An exposed helical leucine, two residues along from a loop glutamate, marked one end of the binding site on the target, a response regulator from Sphingomonadales (possibly a single domain of it).

Target sequence: MPDPAAPLLLYVEDEPLIQNLVVIDLEEAGFNLVVADNGEQALQLLAAHGAELRGLITDVNLGAGPDGWEVARAARQSIGGLPVVYVSAASDHDWTSQGVPGSTMIAKPFAGSQLVVAISSLLVVSDQPS

Starting minibinder, 81 residues: SEGRRRRKEARFATMLVDLRRALAEQRARFDRGDLDHAELALLMVVLKELGEIVPGAPQFAREFREVLAMAERLQAAVDGQ

The two are predicted to dock like this:
Amino acid sequence: MPDPAAPLLLYVEDEPLIQNLVVIDLEEAGFNLVVADNGEQALQLLAAHGAELRGLITDVNLGAGPDGWEVARAARQSIGGLPVVYVSAASDHDWTSQGVPGSTMIAKPFAGSQLVVAISSLLVVSDQPS
Amino acid sequence: SEGRRRRKEARFATMLVDLRRALAEQRARFDRGDLDHAELALLMVVLKELGEIVPGAPQFAREFREVLAMAERLQAAVDGQ
């Protein structure tokens, strides 16, 4: 059974091998996950899980359908201030112009530990007392 | 937890099956002159990353080495062209 106290993340990745590798790293770091294979599924899961999501990790290029930019914007419309990490081969220019405020971008290729550090860092900032 | 460990083990097993299938497909493509170089590169990256976490799941070490050997044989054949 998943640990109900652990933060729940939405992870969006269309390459099955990368997806499985990253899920191992994130679960070992103590996260619960809802996993989407594409942008359309990501939007469905975002709607289904709503405010229980503590963060979003999404590849930018998701093939056909909504891309990671669109998924993140939808997530932020639904959950204000949601921590977002993008994974992309795209240039810093695309992230500067299209990334949601306060997000982080990790360039491909990456180690799963980079994702763990990035999302953990954003969760620490979002949990700091005001 | 026991559930988290079982999910990790299931993912290791699934990944090894998927890697074998993908490498066999790339071997067949190589043999007919149609290798997908980008796909082979992706498979090699995945194997590298999986190798760094295999020590945490030592029951998969032999299977991992077999799949890695498949990949290395294919890479050697590609490099020999």

All structures and binding effects were computed with a model, and none was measured.

That leucine, Leu17, formed a nonpolar strip on the target with Ile18, Leu21, Val23 and Ile24, flanked by Glu15 at one end and Glu27 and Glu28 at the other. Helices 1 and 2 of the binder lay against it. Each mutation was made in the binder and judged against the parent sequence, meaning the best design up to that point.

## Mutant 1: Arg5Gln

Arg5Gln had an essentially neutral predicted effect. Neither arginine nor glutamine made a lasting contact with the target from this helix 1 position, and the parent sequence stayed as it was.

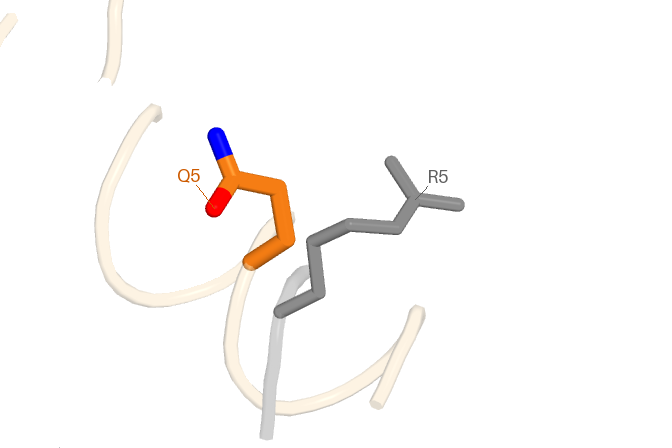
Arg5Gln, with the old side chain gray and the new one orange; target residues, blue in other close-ups, are too distant to be drawn. Only one of the repeated predictions is pictured each time, with dashes for its possible hydrogen bonds; some don't hold up in repeat predictions, and the text doesn't count them.

## Mutant 2: Lys8Val

The predicted effect of Lys8Val was strongly negative. On helix 1, Lys8 had rested against target Ile24 and formed a salt bridge with Glu28. With valine the binder could not be placed reliably, leaving no new contacts to interpret. A short, beta-branched side chain may have suited this helical position poorly.

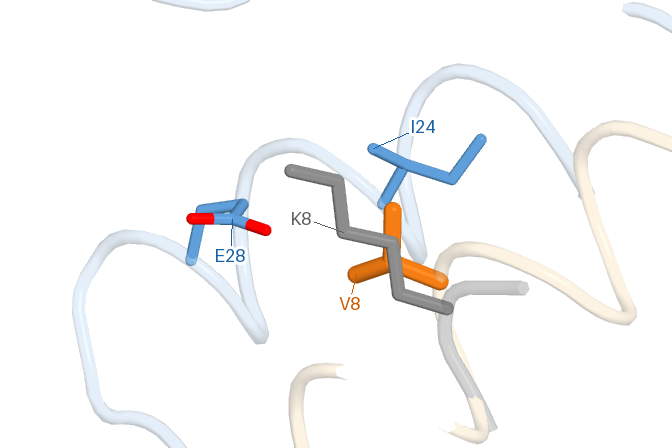
Lys8Val beside target Ile24 and Glu28.

## Mutant 3: Arg11Lys

The Arg11Lys mutant was expected to be a much weaker binder. Arg11, on helix 1, had hydrogen-bonded to target Asn20 and lain across Val23 and Ile24. Lysine touched all three without the hydrogen bond, while binder Asp18 gained contact with target Leu17. Conserving the positive charge was evidently not enough.

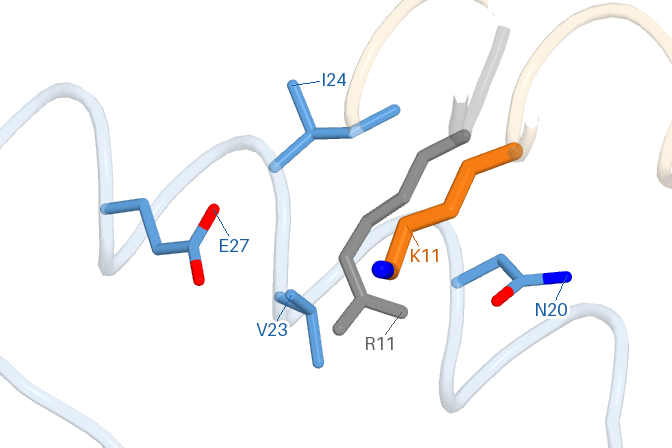
Arg11Lys with target Asn20, Val23, Ile24 and Glu27.

## Mutant 4: Ala22Arg

Ala22Arg had a large positive predicted effect and was carried forward. Alanine had made no stable contact from helix 1, whereas arginine formed a salt bridge with target Glu15 and leaned on Leu17. Its long side chain probably suited this edge of the site, where a charge adjoined nonpolar surface. Binder Arg11 and Asp18 also gained packing against target Asn20 and Leu17, respectively.

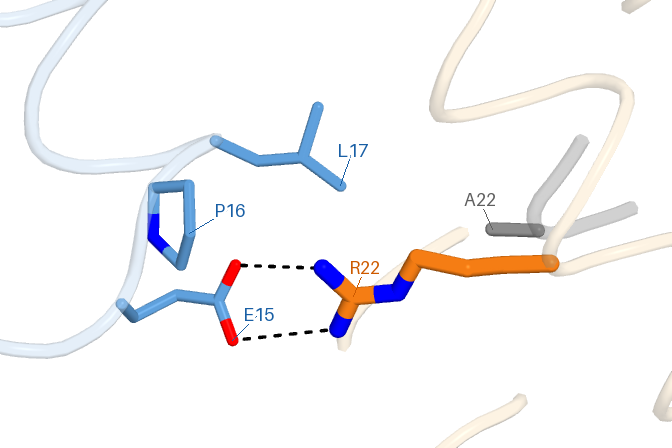
Ala22Arg near target Glu15, Pro16 and Leu17.

## Mutant 5: Leu42Asn

Leu42Asn was expected to give a weaker binder than the new parent sequence. From helix 2, leucine had packed against target Glu15 and Ile18, but asparagine only grazed Glu15. The polar side chain was probably a poor partner for the nonpolar Ile18.

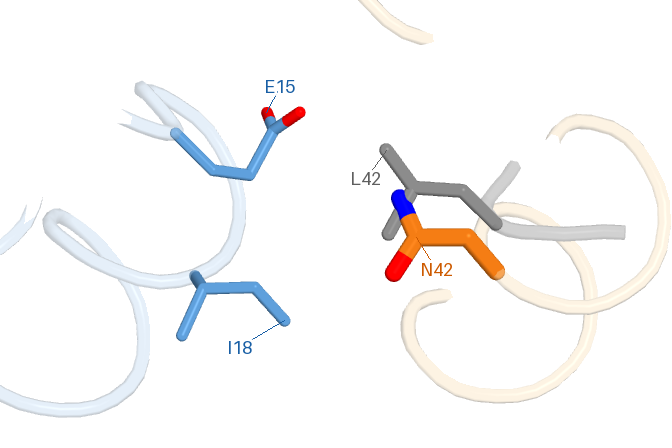
Leu42Asn with target Glu15 and Ile18.

## Mutant 6: Arg7Lys

Predicted binding was about the same after Arg7Lys, which was not retained. Lysine preserved the salt bridge from helix 1 to target Glu27, and binder Lys8 added packing against target Glu28. Either basic residue appeared adequate here.

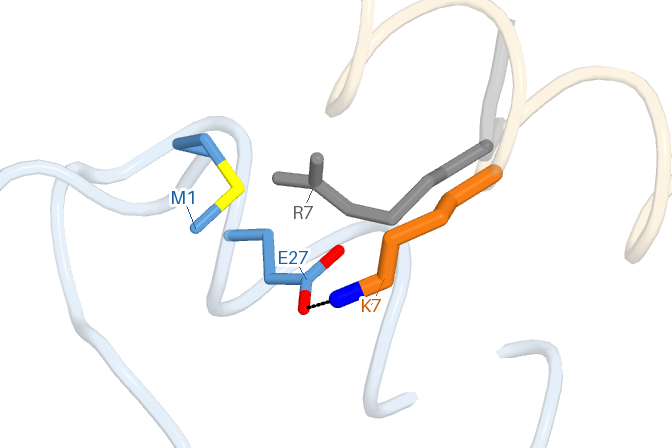
Arg7Lys alongside target Met1 and Glu27.

## Mutant 7: Arg22Gln

For Arg22Gln, the predicted effect was strongly negative. Glutamine lost the salt bridge to target Glu15 and only brushed Leu17, and binder Arg11 lost its packing against target Asn20. Together with the alanine comparison, this suggested that position 22 depended on arginine's charge, its reach or both.

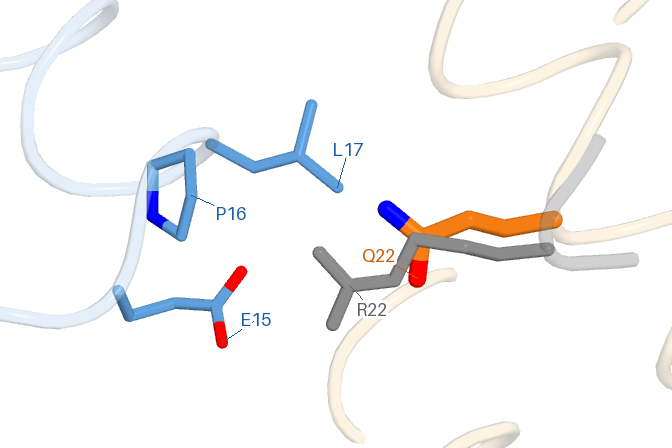
Arg22Gln near target Glu15, Pro16 and Leu17.

## Mutant 8: Arg21Glu

Arg21Glu made little predicted difference and was not kept. Although adjacent to binder Arg22, this position engaged the target with neither side chain, which probably explained why even a charge reversal was tolerated.

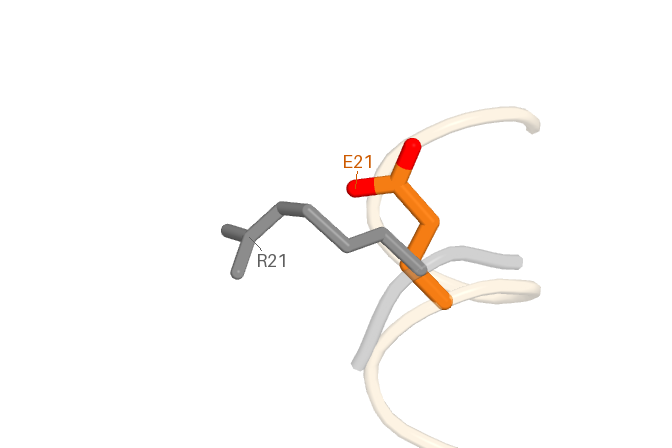
Arg21Glu, with no target residue near enough to be drawn.

## Mutant 9: Met15Tyr

Met15Tyr was expected to yield a far weaker binder. Methionine had extended from helix 1 into the middle of the site, among target Leu17, Asn20 and Leu21. The mutant had no trustworthy modelled arrangement, perhaps because a rigid ring could not fit where a flexible chain had.

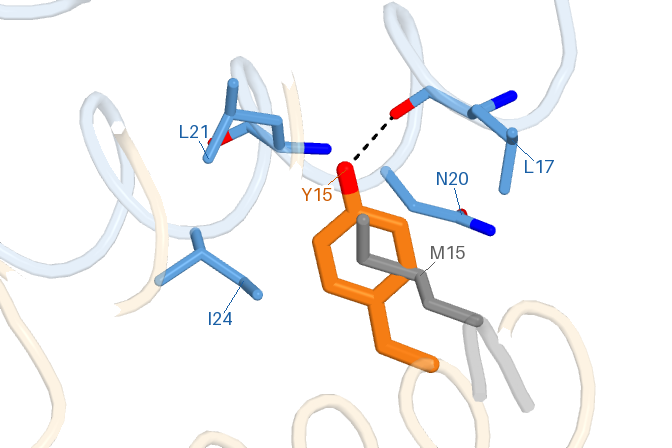
Met15Tyr with target Leu17, Asn20, Leu21 and Ile24.

## Mutant 10: Arg11Leu

The predicted effect of Arg11Leu was roughly neutral, and arginine stayed. Leucine gave up the hydrogen bond but still covered target Asn20, Val23 and Ile24, while binder Arg7 gained packing against target Glu27. The hydrogen bond therefore seemed dispensable, at least in this parent sequence. The contacts did not explain why lysine, tested before Ala22Arg, had fared so much worse.

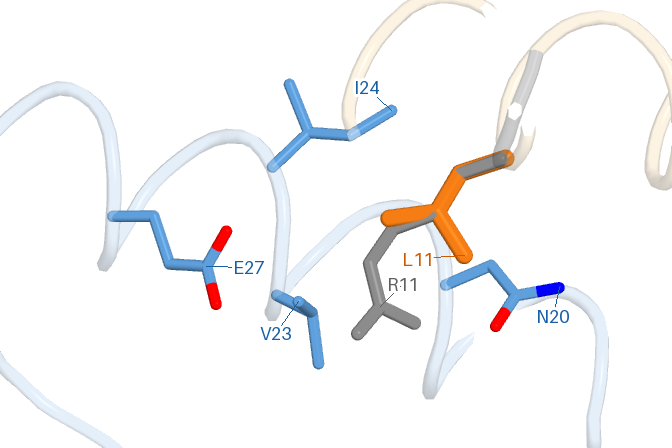
Arg11Leu with target Asn20, Val23, Ile24 and Glu27.

## Mutant 11: Val46Pro

Val46Pro had a negative predicted effect. Valine had contacted target Leu17 and Leu21 from helix 2, whereas proline reached only Leu17. Binder Leu42 also lost touch with target Ile18. Proline cannot donate a backbone hydrogen bond, so it may have distorted the helix and shifted that neighbour.

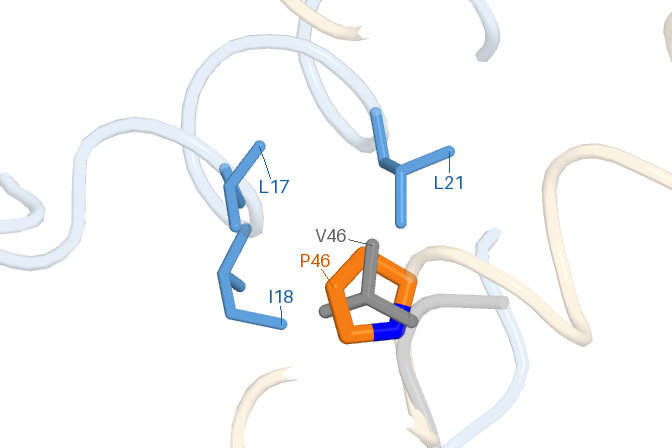
Val46Pro beside target Leu17, Ile18 and Leu21.

## Mutant 12: Met15Trp

With Met15Trp, the design was expected to be a much weaker binder. Methionine had nestled among target Leu17, Asn20 and Leu21, but tryptophan left the binder's placement uncertain. This echoed tyrosine and supported the inference that there was too little room for a large aromatic ring.

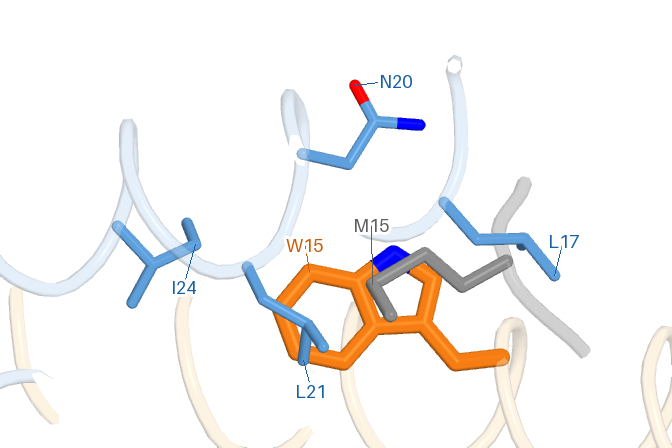
Met15Trp with target Leu17, Asn20, Leu21 and Ile24.

## Mutant 13: Glu49Leu

Glu49Leu left predicted binding essentially unchanged and was not adopted. Both side chains reached from helix 2 to target Leu21, suggesting that the contact relied on their carbon atoms and had little need of the charge.

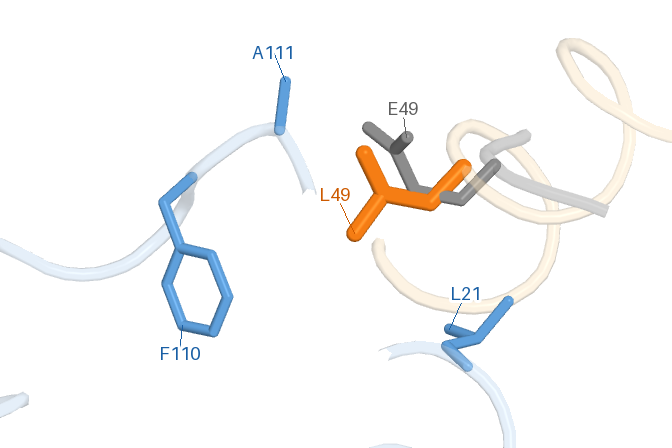
Glu49Leu near target Leu21, Phe110 and Ala111.

## Mutant 14: Lys8Met

Lys8Met was predicted to be about neutral, so lysine remained. Methionine kept the contact with target Ile24 without the salt bridge to Glu28. Losing that bridge was thus unlikely to explain the earlier valine result by itself; a long, flexible side chain able to reach Ile24 seemed more important.

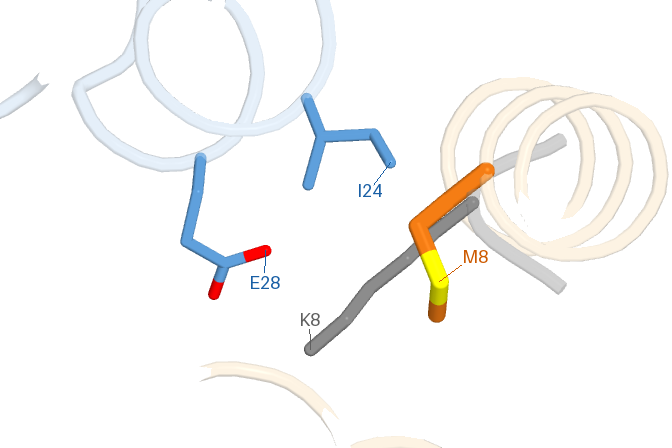
Lys8Met beside target Ile24 and Glu28.

## Mutant 15: Val45His

The Val45His mutant was expected to be a stronger binder and became the parent sequence. Valine had no persistent contact from helix 2, while histidine lay against target Pro109 and hydrogen-bonded to the backbone of Phe110. Binder Glu49 also picked up contact with target Ala111. Histidine's ring, offering both a flat face and polar nitrogens, probably suited this loop with its accessible backbone.

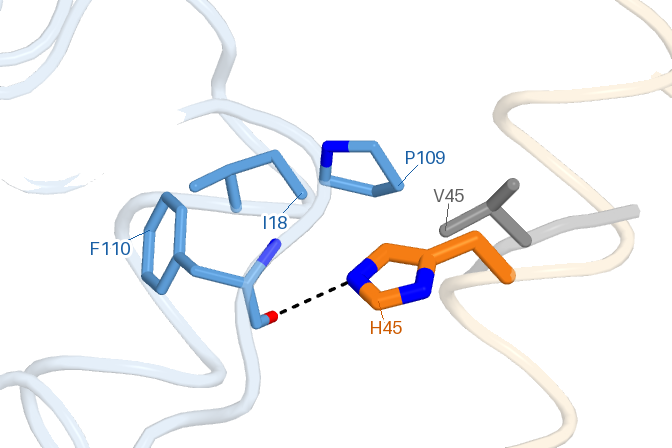
Val45His with target Ile18, Pro109 and Phe110.

## Mutant 16: Arg4Leu

Arg4Leu had little predicted effect and was not carried forward. Early in helix 1, arginine had touched target Glu27 and hydrogen-bonded to its backbone. Leucine lost that bond but packed against both Glu27 and Glu28, possibly an even trade.

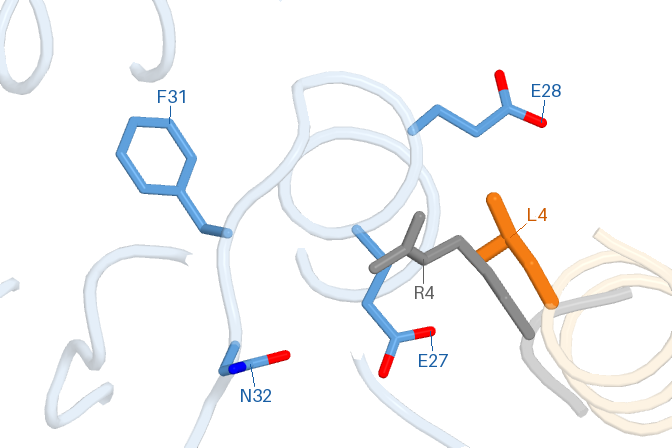
Arg4Leu near target Glu27, Glu28, Phe31 and Asn32.

## The resulting design

The best design carried Ala22Arg and Val45His. It was expected to be a much stronger binder than the start, and its interface was modelled with confidence.

Final sequence: SEGRRRRKEARFATMLVDLRRRLAEQRARFDRGDLDHAELALLMHVLKELGEIVPGAPQFAREFREVLAMAERLQAAVDGQ

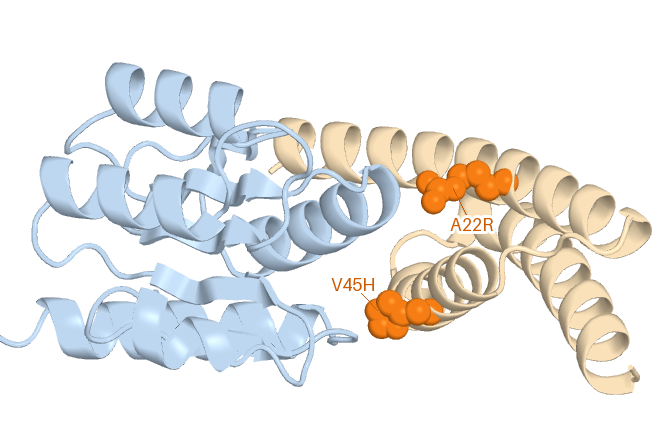
The final complex, with the target pale blue, the binder pale orange and the side chains introduced by Ala22Arg and Val45His as orange spheres.

Against this target, the predictions favored covering the nonpolar strip and adding polar contacts at its edges. At the centre, they preferred flexible Met15 and aliphatic Leu42 and Val46 on the binder; Leu19, Leu50 and Ile53 also touched the strip but were not varied. At the edges, they favored a long, positive side chain at binder position 22, as arginine provided for target Glu15 and Leu17, and histidine at position 45 for the target's Pro109 and Phe110 loop.

Elsewhere the predictions allowed some choice in the binder: lysine or methionine at position 8, arginine or leucine at 4 and 11, arginine or lysine at 7, and glutamate or leucine at 49. They disfavored large aromatic rings at 15, valine at 8, lysine at 11, shorter uncharged residues at 22, polar asparagine at 42 and proline within helix 2 at 46.